Student: The target is the universal stress protein in the QAH/OAS sulfhydrylase 3' region of Thermus aquaticus: MFKTILLAYDGSDHAKRAAAVAKAEAQAHGARLLVVHAYEPVPDYLGEPFFEEALKRRLERAEKVRAEAMALTGVPREDALLLQGRPAEAILQAAIGEKADLIVMGTRGLGAVGSLFLGSQSQKVVAEAPCPVLLVR

The starting design is an 82-residue minibinder: QPLPKIKLSKELQNTILDGLDNKESFETLVAKLEAIDIEIEEVEYDGFDPNDLDSGFMAKYENGRLFLMDEDGKVYQLRNKQ

Here is the predicted structure of the unmutated complex.
Amino acid sequence: MFKTILLAYDGSDHAKRAAAVAKAEAQAHGARLLVVHAYEPVPDYLGEPFFEEALKRRLERAEKVRAEAMALTGVPREDALLLQGRPAEAILQAAIGEKADLIVMGTRGLGAVGSLFLGSQSQKVVAEAPCPVLLVR
Amino acid sequence: QPLPKIKLSKELQNTILDGLDNKESFETLVAKLEAIDIEIEEVEYDGFDPNDLDSGFMAKYENGRLFLMDEDGKVYQLRNKQ
Repeated sequence: MFKTILLAYDGSDHAKRAAAVAKAEAQAHGARLLVVHAYEPVPDYLGEPFFEEALKRRLERAEKVRAEAMALTGVPREDALLLQGRPAEAILQAAIGEKADLIVMGTRGLGAVGSLFLGSQSQKVVAEAPCPVLLVR
Repeated sequence: QPLPKIKLSKELQNTILDGLDNKESFETLVAKLEAIDIEIEEVEYDGFDPNDLDSGFMAKYENGRLFLMDEDGKVYQLRNKQ
């Protein structure tokens, strides 16, 4: 029986289907649903004004992705975490820190190669997760 | 001789930032720069740490000059077309 389900969400079509599955699983188990969206940090070598504008662009996109996940899942803002970091690492750290007992995610994310069965970030999460991973195509 | 300072237009900024955001190759970036009348010239510049490279290129704006490093560690300075 799952008590804390973590949805990894990046706005891809696979992630949107994963959001629907995660919501249904949370309802079926009476589980807490958490959403995680990770955005990569801006490289610090860029220099101004590039650094500030790059950060602004990333934060604006990340906030839109979080808002979309909240709309799809119905979770309140405090349960929709926006984390800076590489996606797989951020997802795994959040799963450990929040004591998730199920991770739900898409098989592929944004920019995935069409011939791959499983994206690189999903592969890393599956290999290193502290709990079961439910992959949604 | 040192190349002149570049006029940093919003179009140029967006071209560089789009390239970084989309992890574009150096070749693709150069084609986009040429399309907006930006030229590049290979230069000696020690402001990059090659160990920081994680995609098709690096970019740095310093003292009014804009530098790129490609995947091979070659460095270029950008200038407006004369």

Where do they meet?

Tutor: The target presents Y45 and L46 on a loop, then P49, F50, E53, A54, R57 and R61 on a helical stretch. The binder's first helix lies against that stretch, and its second strand runs along the loop. All structures and binding effects here are computed rather than measured. Each design is compared with the template, meaning the best design so far.

Student: Does A59→F make the predicted association less stable?

Tutor: No, it is predicted to become more stable, so this design becomes the template. On the binder's second strand, alanine only grazes target Y45 and L46. Phenylalanine rests against target L46 and F50, probably burying nonpolar surface that a methyl group cannot cover.

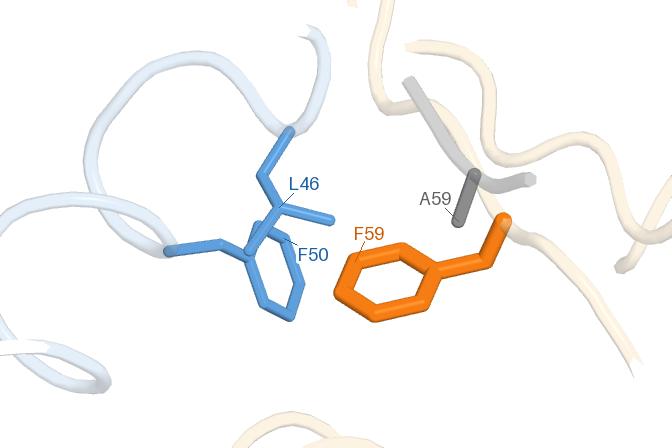
A59→F beside target L46 and F50, with the old side chain gray, the new one orange and target residues blue. Here and below, any dashes link polar atoms that lie close in one sampled model; the description keeps to bonds found in a majority of the models.

Student: Does L17→W reduce predicted binding?

Tutor: Yes, predicted binding falls sharply, and the template keeps leucine. From the binder's first helix, L17 nestles against target F50, E53, A54 and R57. With tryptophan, no reliable arrangement of the complex emerges. Its double ring may be too large for that space.

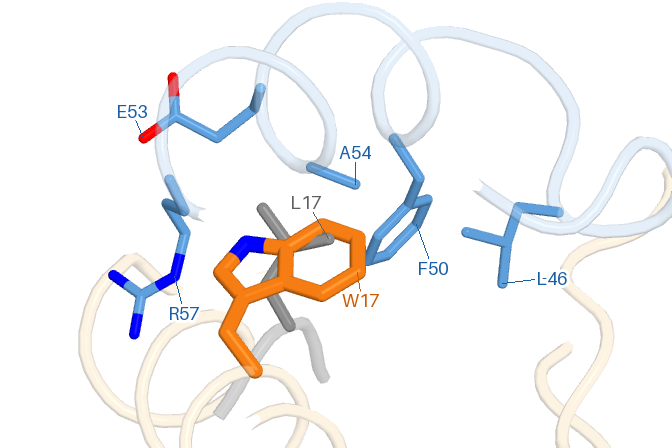
L17→W with target L46, F50, E53, A54 and R57.

Student: Does F48→L compromise recognition of the target?

Tutor: No, recognition is predicted to improve, and the edit joins the template. In this binder loop, phenylalanine has no consistent partner on the target, whereas leucine lies against target Y45. A smaller, more flexible side chain may settle against the tyrosine ring more easily.

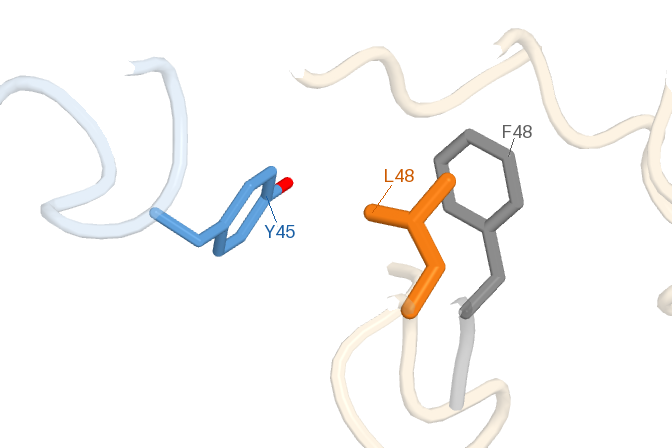
F48→L with target Y45.

Student: Should we expect the N14→D design to bind worse than the template?

Tutor: No, expect about the same, so N14 stays. This first-helix asparagine hydrogen bonds to target R57, and aspartate makes that a salt bridge. Binder D18 already pairs with the same arginine, so another negative charge may add little.

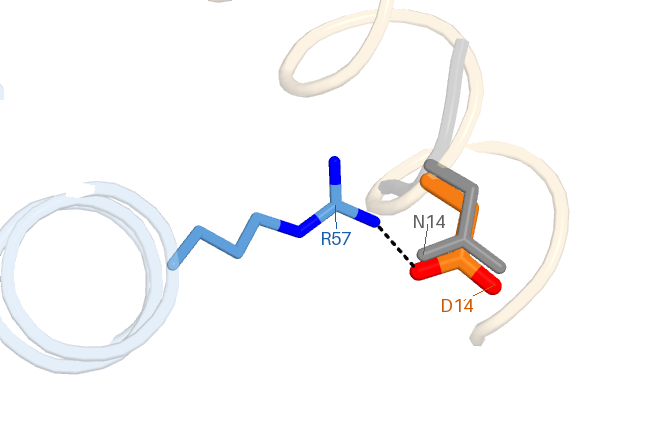
N14→D with target R57.

Student: What happens to binding if we go with K60→I?

Tutor: It is predicted to weaken, so K60 stays. This second-strand lysine lies against target Y45, which isoleucine hardly reaches. Binder L48 also loses Y45, and the backbone hydrogen bond between binder Y61 and target L46 disappears. Lysine's long, flexible chain seems to suit the ring better than a short, branched one.

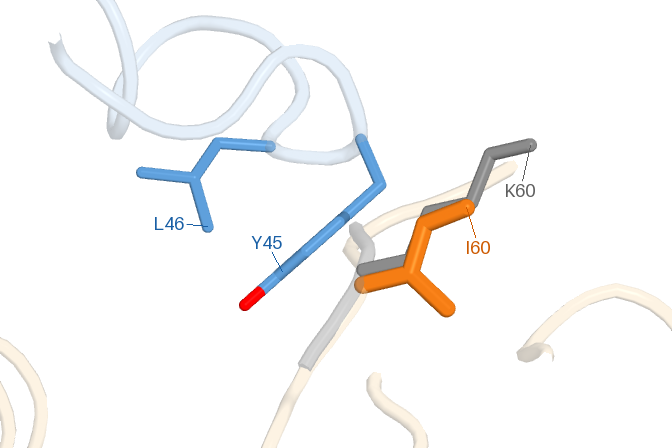
K60→I with target Y45 and L46.

Student: Does F59→V strengthen or weaken the modelled complex?

Tutor: It weakens it in the prediction, and the template keeps F59. Valine still meets target F50 but not L46. Binder L8 loses target F50, binder L48 loses target Y45, and binder Y61 loses its backbone bond. New contacts, from binder L20 to target L46 and binder D54 to target Y45, apparently do not compensate.

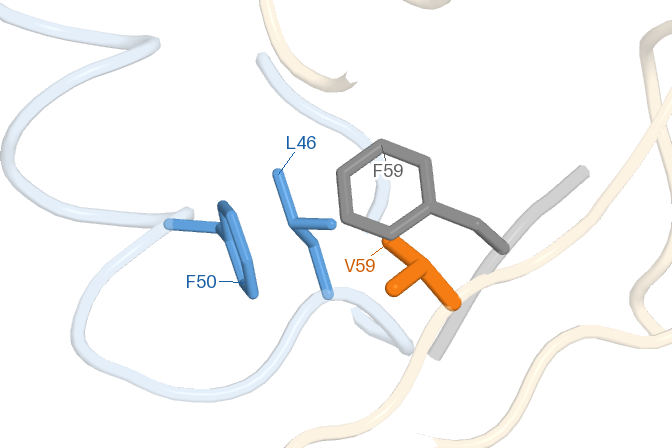
F59→V with target L46 and F50.

Student: Does L17→Y/K60→Y make the predicted association less stable?

Tutor: Yes, it is predicted to be far less stable, and neither edit is kept. In the template, L17 sits against the target helix and K60 against target Y45. With both tyrosines, the binder cannot be placed reliably. Crowding is plausible, but this design alone cannot assign it to either position.

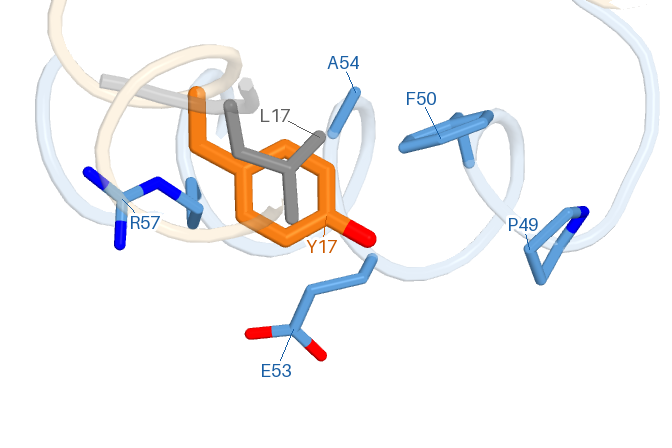
L17→Y with target P49, F50, E53, A54 and R57.

Student: Does F59→P reduce predicted binding?

Tutor: Yes, predicted binding drops, so F59 remains. Proline keeps target L46 but loses F50. Binder Y61 loses both target F50 and its backbone bond, and binder L48 leaves target Y45, although binder L20, D52 and D54 gain contacts with the target loop. Proline may distort the strand, and like alanine and valine it fails to span target L46 and F50.

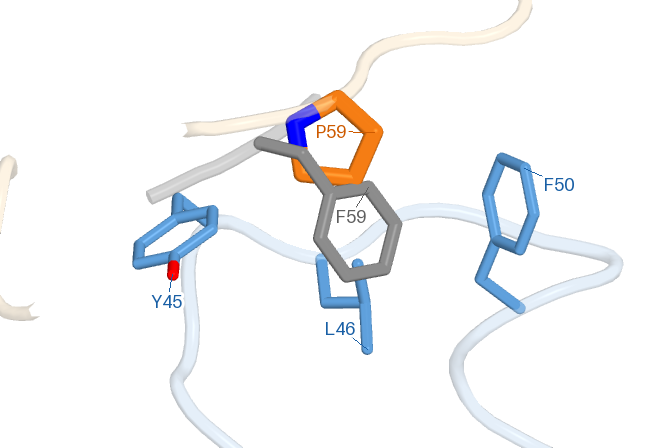
F59→P with target Y45, L46 and F50.

Student: Does K60→Y alone compromise recognition?

Tutor: Yes, predicted recognition suffers badly, and the template is unchanged. Where lysine rests on target Y45, tyrosine gives no dependable structure, so there are no new contacts to explain the loss. This edit could account for the result of L17→Y/K60→Y, leaving the effect of L17→Y itself unknown.

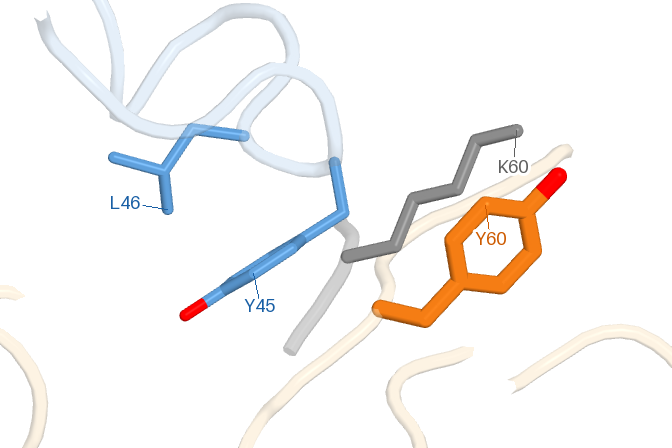
K60→Y with target Y45 and L46.

Student: Should we expect the N14→D/M58→A design to bind worse than the template?

Tutor: No, the prediction is about the same, and the pair is not adopted. D14 again forms a salt bridge with target R57. On the second strand, alanine gives up most of methionine's contact with target Y45, while binder D52 gains packing and a backbone hydrogen bond there. Since N14→D alone is also neutral, the methionine looks dispensable.

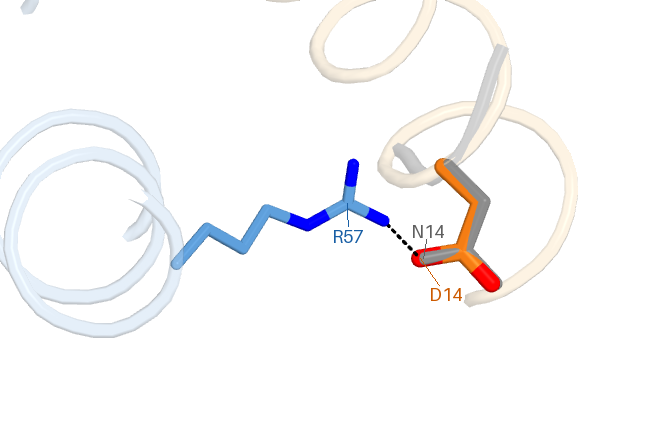
N14→D with target R57.

Student: What happens to binding with D18→Q?

Tutor: Predicted binding is roughly unchanged, and D18 stays. This first-helix aspartate forms a salt bridge with target R57, which neutral glutamine only brushes. The bridge may be worth little because water competes for exposed charges, or because R57 has other binder partners.

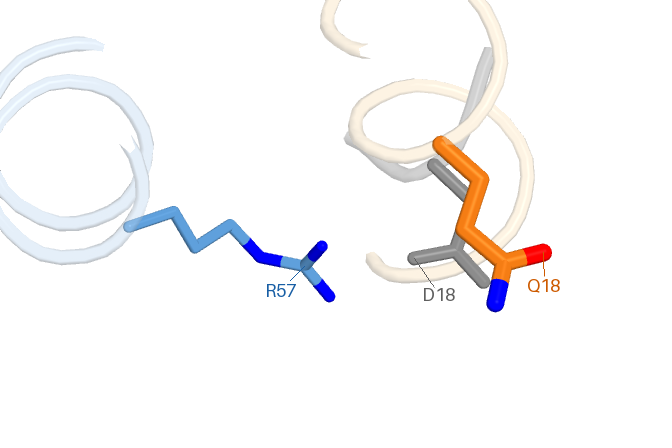
D18→Q with target R57.

Student: Does N14→Q/Y61→L strengthen or weaken the modelled complex?

Tutor: It is predicted to weaken it greatly, so both edits are dropped. In the template, N14 hydrogen bonds to target R57, while Y61 on the second strand covers target E48, P49 and F50 alongside its backbone bond to L46. The edited binder has no trustworthy placement. Losing the broad aromatic ring is a plausible cause, but the longer glutamine could also contribute.

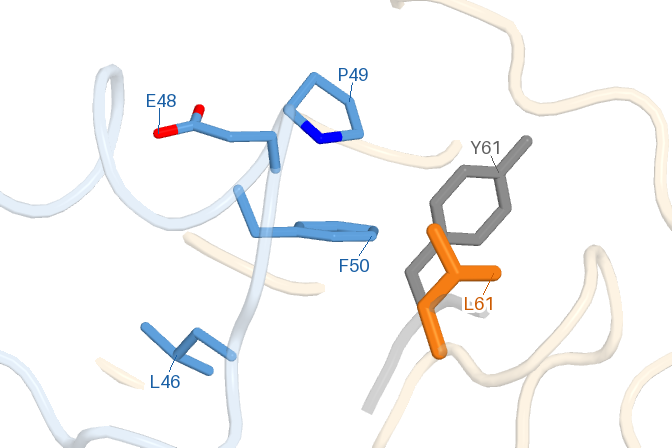
Y61→L with target L46, E48, P49 and F50.

Student: Does M58→L make the predicted association less stable?

Tutor: Yes, predicted stability falls, and the edit is not kept. Methionine lies against target Y45, while leucine scarcely meets it, though binder D52 gains contact there. Alanine loses similar contact in N14→D/M58→A without penalty, so lost packing alone is no explanation. Leucine's branched shape may fit awkwardly.

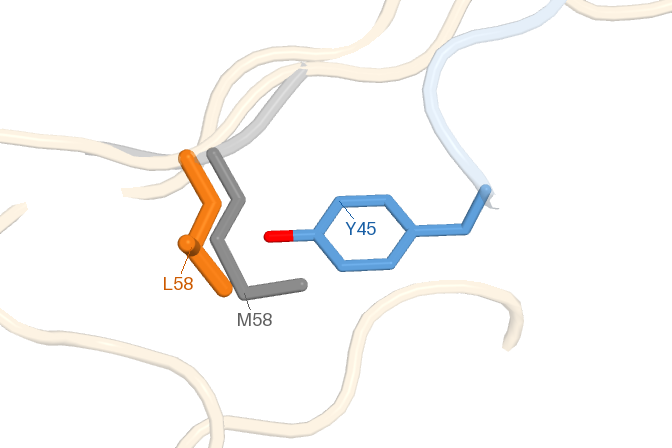
M58→L with target Y45.

Student: Does I16→L/M58→A reduce predicted binding?

Tutor: No, predicted binding increases, and both edits enter the template. In the first helix, L16 meets target F50 as isoleucine does, and here A58 retains methionine's contact with target Y45. The partners are unchanged, so they do not explain the gain. A subtly better fit is possible, but neither edit can take the credit alone.

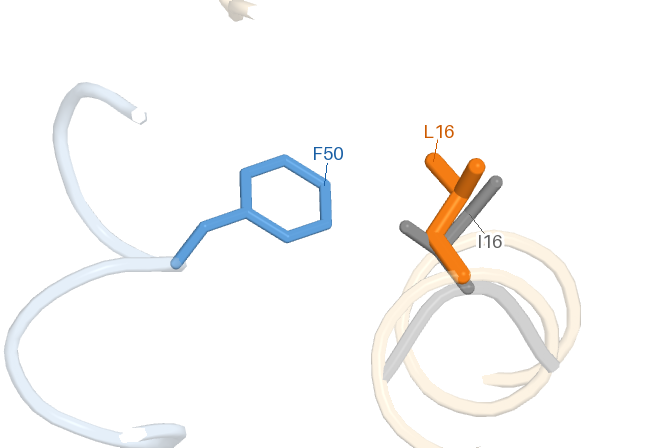
I16→L with target F50.

Student: Which design is best overall?

Tutor: The one carrying I16→L/F48→L/M58→A/A59→F: QPLPKIKLSKELQNTLLDGLDNKESFETLVAKLEAIDIEIEEVEYDGLDPNDLDSGFAFKYENGRLFLMDEDGKVYQLRNKQ

It is predicted to bind far better than the starting design, with moderate confidence in the modelled interface.

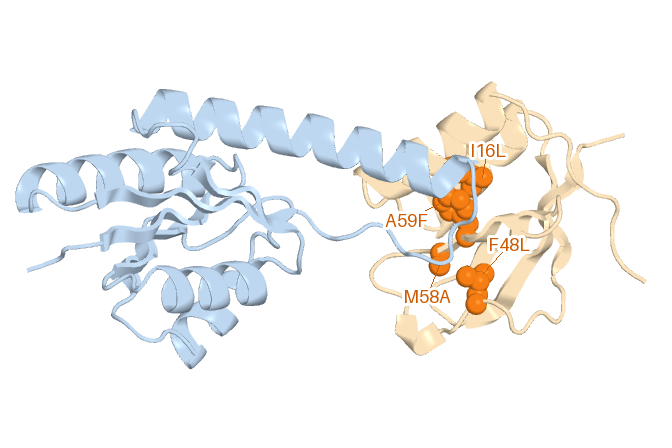
The final complex, with the target pale blue, the binder pale orange and side chains that differ from the start as orange spheres.

Student: What does this target want from a binder?

Tutor: The predictions favor well-fitted nonpolar contact around target Y45, L46 and F50. Binder L8, Q13, L16, L17 and L66 gather around F50. Phenylalanine at binder position 59 spans target L46 and F50, while binder Y61 adds an aromatic face and a backbone hydrogen bond. Against target Y45, they favor leucine at binder position 48, the long lysine at 60, and a small alanine at 58 when paired with leucine at 16.

Binder N14, D18 and D21 offer polar or acidic partners to target R57, though adding a charge at 14 or removing one at 18 changes little. The predictions argue against tryptophan at 17, leucine at 58, small residues or proline at 59, isoleucine or tyrosine at 60, and the combination N14→Q/Y61→L.